Fitting a nanobody to the helices of a PIN domain

A protein surface that mixes oily side chains with charged ones poses an awkward problem. Covering the oily ones releases water, but covering a charge costs energy unless a polar partner replaces the water it loses. This mostly helical site, on a PIN domain-containing protein from Thermoprotei, holds isoleucines and leucines alongside both acidic and basic residues.

The target: MRRTSCKVLLDTSTLMLIYDGVDPIELIDDAMEAKCEYLVPEPVIDELIRLSTQGLGFKSKAARLALKYLSGKVSVISLKGKKFKTADDFIKEYVKLNPDVIVATLDEDLKNYLKKLGIRIITWWFSKRKFIEI

The starting nanobody: QVQLVESGGGSVQAGGSLRLSCAASGSTFFIIAMGWYRQAPGKQRELVAAINIFGRTKYADFVKGRFTISRDNAKNTVYLQMNSLKPEDTAVYYCKAQAVDDDDFDAAYDYWGQGTQVTVSS

This is the structural model for those sequences.
């Protein structure tokens, strides 16, 4: 069994790209030129499940597609004994304890926070339809 | 469409144990969560336990650690291990699945089993 040299954390914003036909794992592996291990915060899973049952809007369909996509492909991570209001708060705490993780996100406020901590970030380049490390 | 088949119900003395099973079958479906609800005569159906596709569980307060929900992803089957049963646990237990059509993901649907009777004698 071969282990990858990269661990990538996916947030909700990255996963919503699946609705637009993006395969985030494949395209992040391409950008990293490696087979990475993929992690999803438990609060992101909770949000996707909540969205998936809220009707027929595009966000609900995107959440259902994301749940199917993630099945069998990712590890769901939690922080023992801690509760977080938002996925962003979870991510901010997680990276302090796990500074080698790469965070895939489209959220500008989260990117700015992570840059200050020196955390590696990969994001979506809309016009080129590819992921890029920033 | 999804069909749910419960099994494992029956009669037991107080303090005993039962293990319920619910197998989901059908074509072109993707299950996002499964769970157990119960209904005693004259009462509303209430959540007992639920588990999502990634294994996260939720329990009603009255369970108080006596029941454990688990799933087998390969078999689309959910289990409820019920220990330290009380007469108050007597009810029809229903399996529920939340699922989407694998083809288009336009909506999520709730599916229910027929129910299995659990009777706990004092």
């Amino acid at each position: 069994m071969r282990r990858t040299s990269c661990k990538v954390l996916l947030d909700t914003s990255t996963l919503m790209l699946i609705y637009d036909g993006v395969d985030p794992i494949e395209l992040i592996d391409d950008a990293m030129e490696a087979k990475c291990e993929y992690l999803v915060p438990e609060p992101v899973i909770d949000e996707l499940i909540r969205l998936s049952t809220q009707g027929l809007g595009f966000k609900s369909k995107a959440a259902r597609l994301a749940l199917k996509y993630l099945s069998g492909k990712v590890s769901v991570i939690s922080l023992k004994g801690k509760k977080f209001k938002t996925a962003d708060d979870f991510i901010k705490e997680y990276v302090k304890l796990n500074p080698d993780v790469i965070v895939a996100t489209l959220d500008e406020d989260l990117k700015n926070y992570l840059k200050k901590l020196g955390i590696r970030i990969i994001t979506w380049w809309f016009s080129k339809r590819k992921f890029i490390e920033i | 469409q999804v069909q749910l088949v419960e099994s494992g119900g029956g009669s037991v003395q107080a303090g005993g144990s039962l293990r319920l099973s619910c197998a989901a079958s059908g074509s072109t479906f993707f299950i996002i969560a499964m769970g157990w609800y119960r209904q005693a005569p004259g009462k509303q159906r209430e959540l007992v336990a639920a588990i999502n596709i990634f294994g996260r569980t939720k329990y009603a307060d009255f369970v108080k650690g006596r029941f454990t929900i688990s799933r087998d992803n390969a078999k689309n089957t959910v289990y409820l291990q019920m220990n330290s049963l009380k007469p108050e646990d007597t009810a029809v237990y229903y399996c529920k699945a939340q699922a989407v059509d694998d083809d288009d993901f336009d909506a999520a649907y709730d599916y229910w089993g027929q129910g299995t009777q659990v009777t706990v004698s004092s």

All structures and outcomes here are computational predictions, not measurements. Numbering is sequential along each chain rather than following an antibody scheme, and mutations are always in the binder.

At the start, the binder's CDR1 loop sets F30 and I32 against target L67. CDR2 places F54 among target I45, L70 and V76, and R56 beside target E42 and D46. CDR3 runs along target K61, R64 and K68. This design is the first lead.

In silico, N52D+D102L should raise affinity. In CDR3, position 102 trades a salt bridge with target K68 for leucine packing against R64 and K68, whose long carbon stems can suit a hydrophobic neighbor. In CDR2, D52 only grazes target I49, which the asparagine rested on. Neither mutation can be credited alone, and both carry forward.

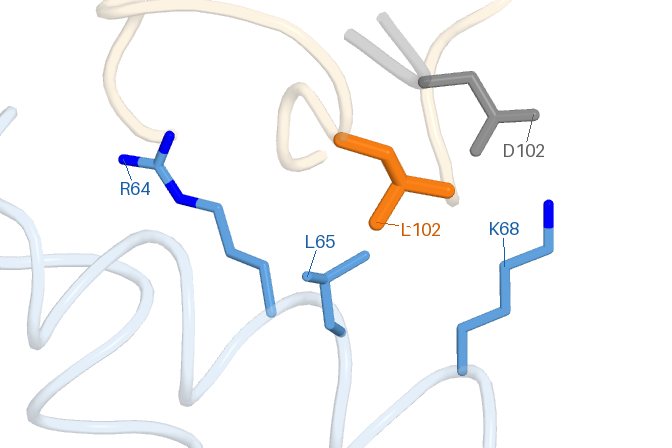
D102L near target R64, L65 and K68, with the old side chain gray, the new one orange and target residues blue. In every panel, a dashed line is a polar contact in that particular model; only those that persist from model to model count as bonds in the text.

The D52Y+D106N variant is predicted to bind far worse than the current lead. It brings a bulky ring into CDR2 and removes a charge from CDR3, where D106 made a backbone hydrogen bond with target R64. No reliable pose emerges, so the cause stays open.

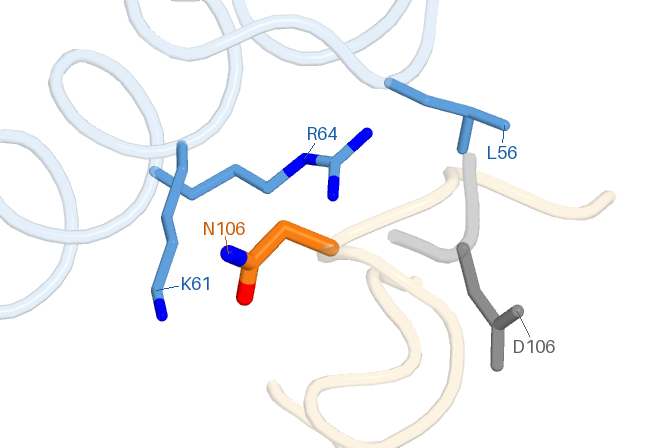
D106N near target L56, K61 and R64.

Carrying F30D+A108G, the binder forms a far weaker modelled interaction, and its placement is uncertain. F30 had covered target L67 and K68, while CDR3's A108 touched target T53. Both mutations remove hydrophobic surface, a plausible cost.

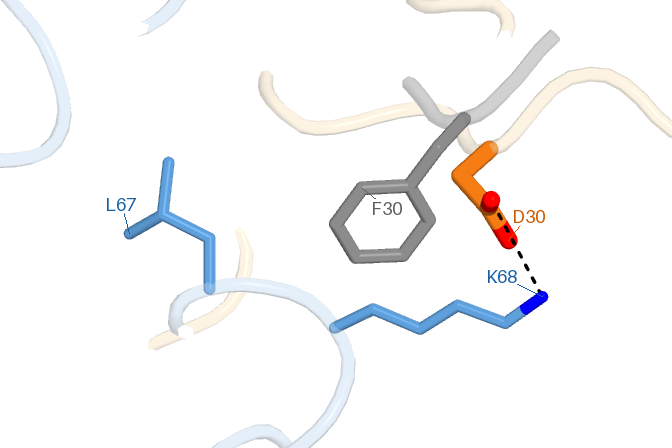
F30D near target L67 and K68.

For F105E+A108L, the computed call is unfavorable. CDR3's F105 lies against target L56 in the current lead, but glutamate only brushes it and nearby K61 and R64. L108 keeps alanine's contact with target T53, while binder L102 loses K68. Nearby positive charges apparently do not guarantee an acid a partner.

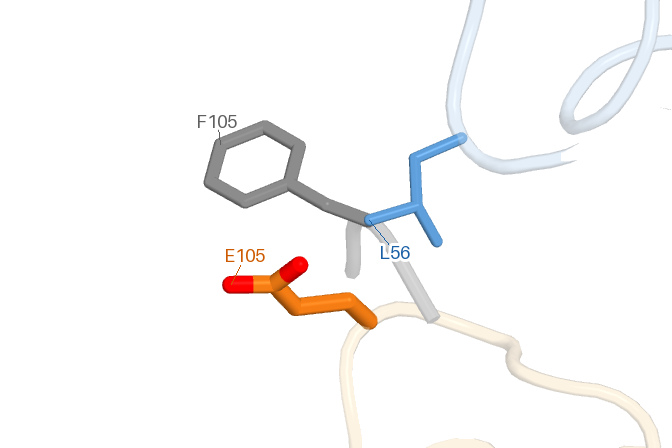
F105E near target L56.

The binder bearing A33I+Q98F is expected to stick far better. CDR1's A33 had no steady contact, whereas isoleucine reaches target I49. In CDR3, phenylalanine lies across target S52 and T53, where glutamine only skimmed T53. Together they probably cover surface that was underused, and the variant becomes the current lead.

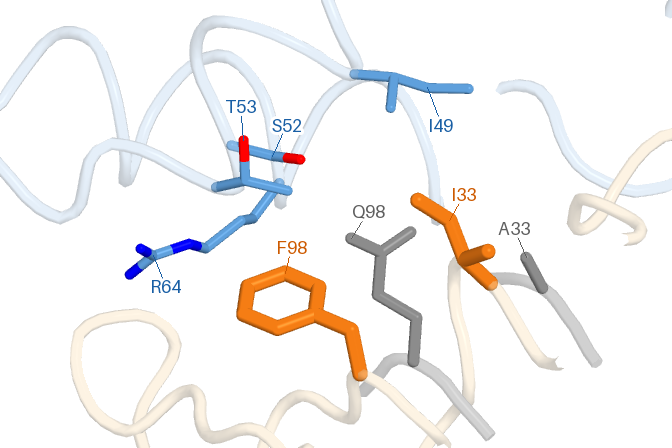
Q98F and A33I near target I49, S52, T53 and R64.

Against the target, F98Y+D106T performs worse in the model. Tyrosine keeps target T53 and exchanges packing on S52 for a hydrogen bond to its backbone. T106 retains the backbone bond with target R64 and touches K61, but binder A108 loses R64. The new bonding may not repay burying a hydroxyl and removing a charge.

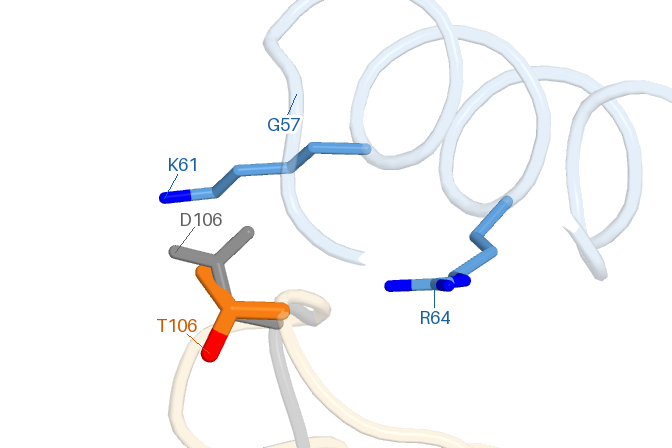
D106T near target G57, K61 and R64.

In silico, F30L+F54L should lower affinity sharply. L30 still touches target K68, but L54 keeps only I45 and L70 of the ring's hydrophobic partners, losing L67 and V76 while picking up S71. Leucine seems too small to span this patch, though either mutation could contribute.

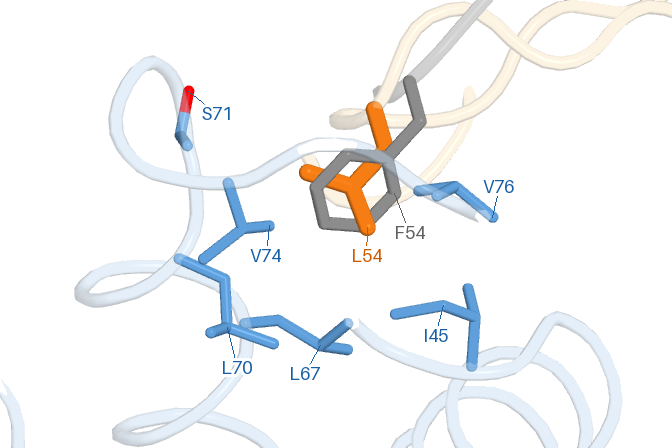
F54L near target I45, L67, L70 and V76.

The F30L+F54S+L102V variant is predicted to bind far worse, with no dependable pose. Serine offers little to the oily patch that F54 covered, and the other mutations shorten side chains that rested on target K68.

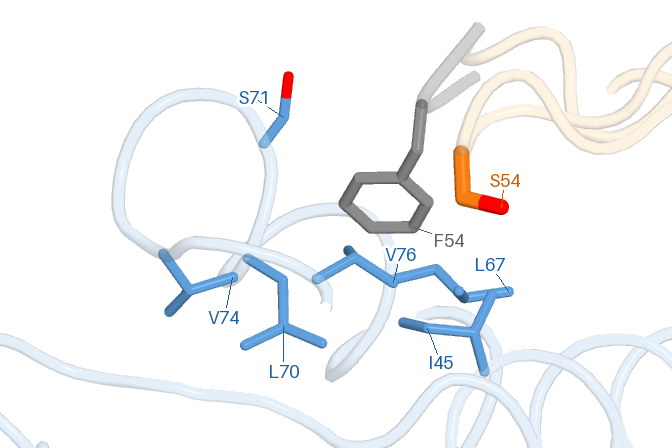
F54S near target I45, L67, L70 and V76.

Carrying T28N+I53V+F105L, the binder forms a stronger modelled interaction. Position 28 in CDR1 makes no steady contact either way, and V53 in CDR2 eases off target S71, which binder F30 now reaches. L105 keeps target K61, L65 and the backbone bond to R64, but gives up the ring's packing on R64 and K68. These contacts do not clearly explain the gain. All three mutations enter the current lead.

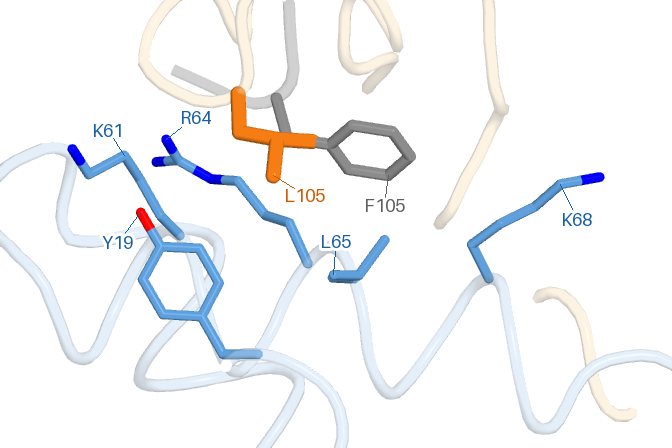
F105L near target K61, R64, L65 and K68.

For F30S+F54M+L102Y, the computed call is strongly unfavorable. S30 hydrogen-bonds to target K68 but abandons L67 and S71, M54 loses target L67 and V76, and Y102 hardly reaches K68. The binder shifts, suggesting that the old side chains help seat it.

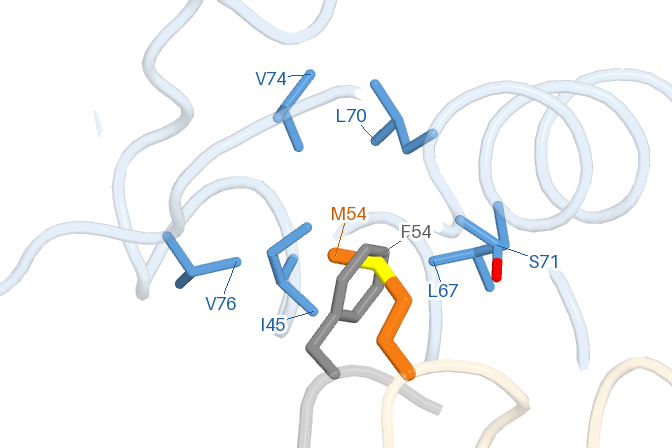
F54M near target I45, L67, L70 and V76.

The binder bearing I32Q+V53H is expected to stick less well than the current lead. Q32 stays on target L67 and hydrogen-bonds to S52, while H53 bonds to target S71. Meanwhile binder F30 loses S71, F98 loses S52 and L105 loses L65. The new polar contacts appear to displace useful packing.

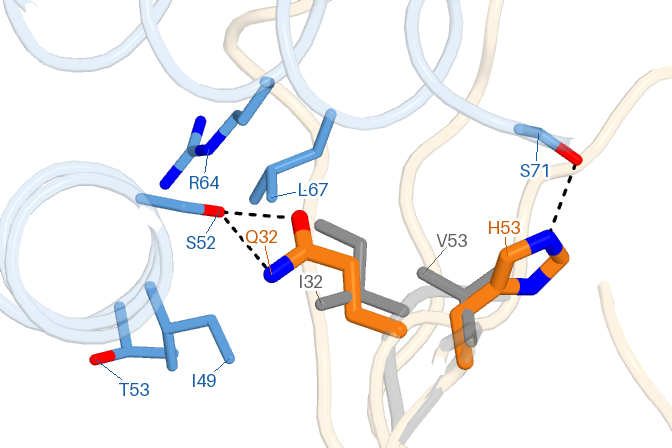
I32Q and V53H near target S52, L67 and S71.

Against the target, R56K+V100S+L102D performs worse in the model. Lysine preserves the salt bridges to target E42 and D46 but loses I45. In CDR3, serine largely gives up valine's contact with target R64, and D102 regains its salt bridge to K68. Charge pairing seemingly cannot replace the lost hydrophobic contact.

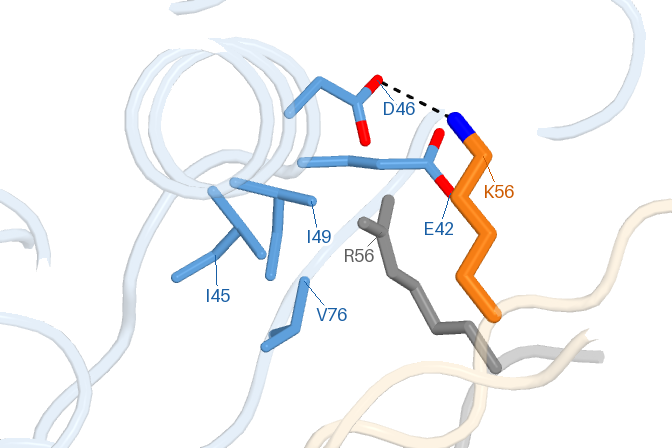
R56K near target E42, I45 and D46.

In silico, R56K+L105E should lower affinity. Lysine again pairs with the target's acids and misses I45. E105 gives up target L65 and the backbone bond to R64, and binder D106 loses its salt bridge to K61. Glutamate at 105 has again found no good partner, though its share of the loss is unknown.

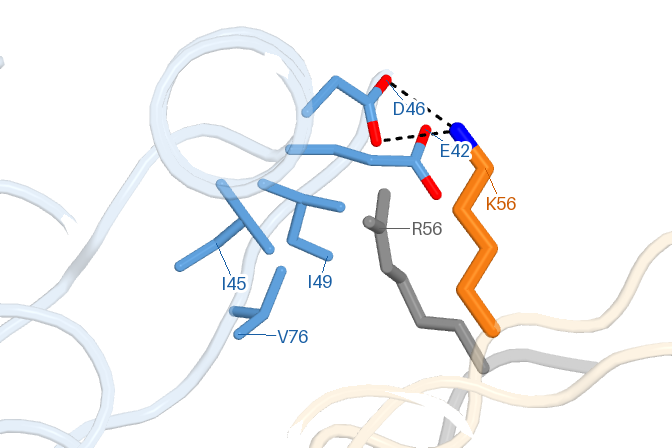
R56K near target E42, D46 and I45.

The I32P+R56V variant is predicted to bind far worse. Proline still touches target L67, but valine, though it contacts E42, cannot form arginine's salt bridges. Binder D52 now sits close to target D46, so R56 may also have been offsetting repulsion between these acids.

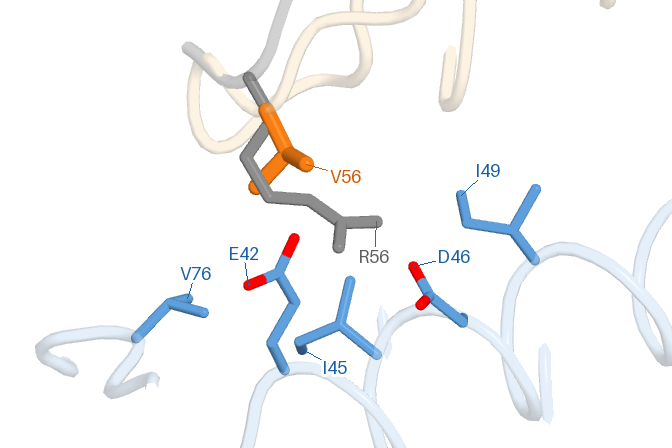
R56V near target E42, I45 and D46.

Carrying F54R+R56F, the binder forms a far weaker modelled interaction and has no trustworthy pose. The swap preserves composition but, in the current lead's geometry, would aim a charge at the oily patch and a ring at the acids.

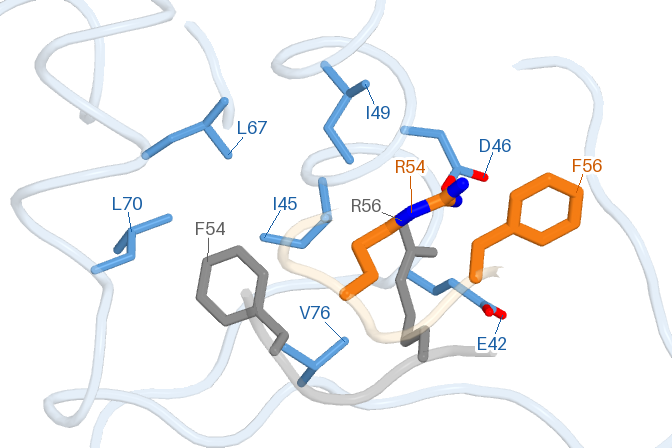
F54R and R56F near target E42, I45, D46, L67, L70 and V76.

For F30E+F98L+V100Q, the computed call is strongly unfavorable. The mutations remove the rings covering target L67, S52 and T53, and make the contact with R64 polar. Lost packing is a likely cause, but the pose is too uncertain to tell.

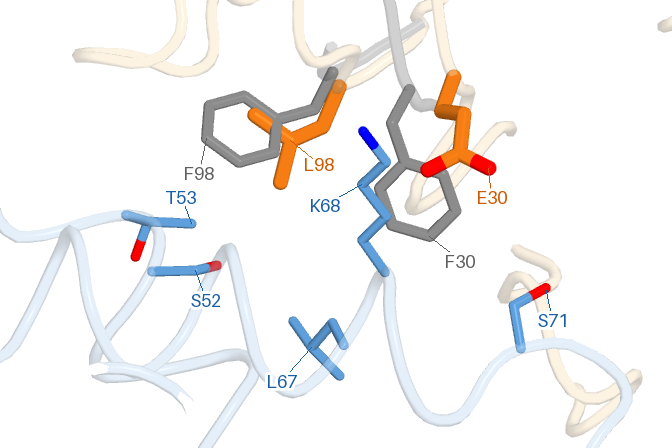
F30E and F98L near target S52, T53, L67 and K68.

The binder bearing I32L+R56T+D106E is expected to stick far worse. L32 keeps target L67, but T56 scarcely reaches E42 and pairs with neither acid. E106 touches target K61 without a salt bridge, despite keeping its charge. The missing ion pairs probably account for much of the drop.

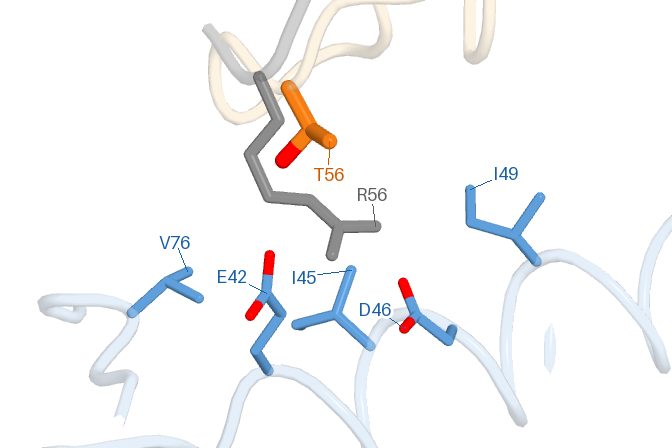
R56T near target E42, I45 and D46.

The best design is therefore the current lead, T28N+A33I+N52D+I53V+Q98F+D102L+F105L. It has a confidently modelled interface and is predicted to bind far better than the start.

Its sequence: QVQLVESGGGSVQAGGSLRLSCAASGSNFFIIIMGWYRQAPGKQRELVAAIDVFGRTKYADFVKGRFTISRDNAKNTVYLQMNSLKPEDTAVYYCKAFAVDLDDLDAAYDYWGQGTQVTVSS

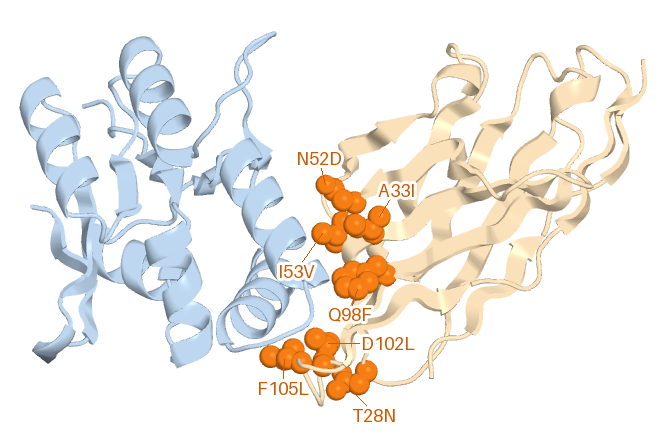
The final complex, with the target pale blue, the binder pale orange and side chains that differ from the start as orange spheres.

What does this target want? With the caveat that mutations always came in groups, the predictions favor phenylalanine at binder 54 for target I45, L67, L70 and V76, at 30 for target L67, K68 and S71, and at 98 for target S52 and T53. F98 arrived with I33, whose contact with target I49 comes and goes. They favor arginine at binder 56, which pairs with target E42 and D46 while resting on I45, and aspartate at 106 for target K61.

Elsewhere they favor moderate hydrophobic side chains: I32 against target L67, and V100, L102 and L105 along the helix bearing target K61, R64, L65 and K68. They disfavor shrinking the rings, removing the positive charge at 56, putting glutamate at 105, and giving up packing to gain a hydrogen bond or salt bridge.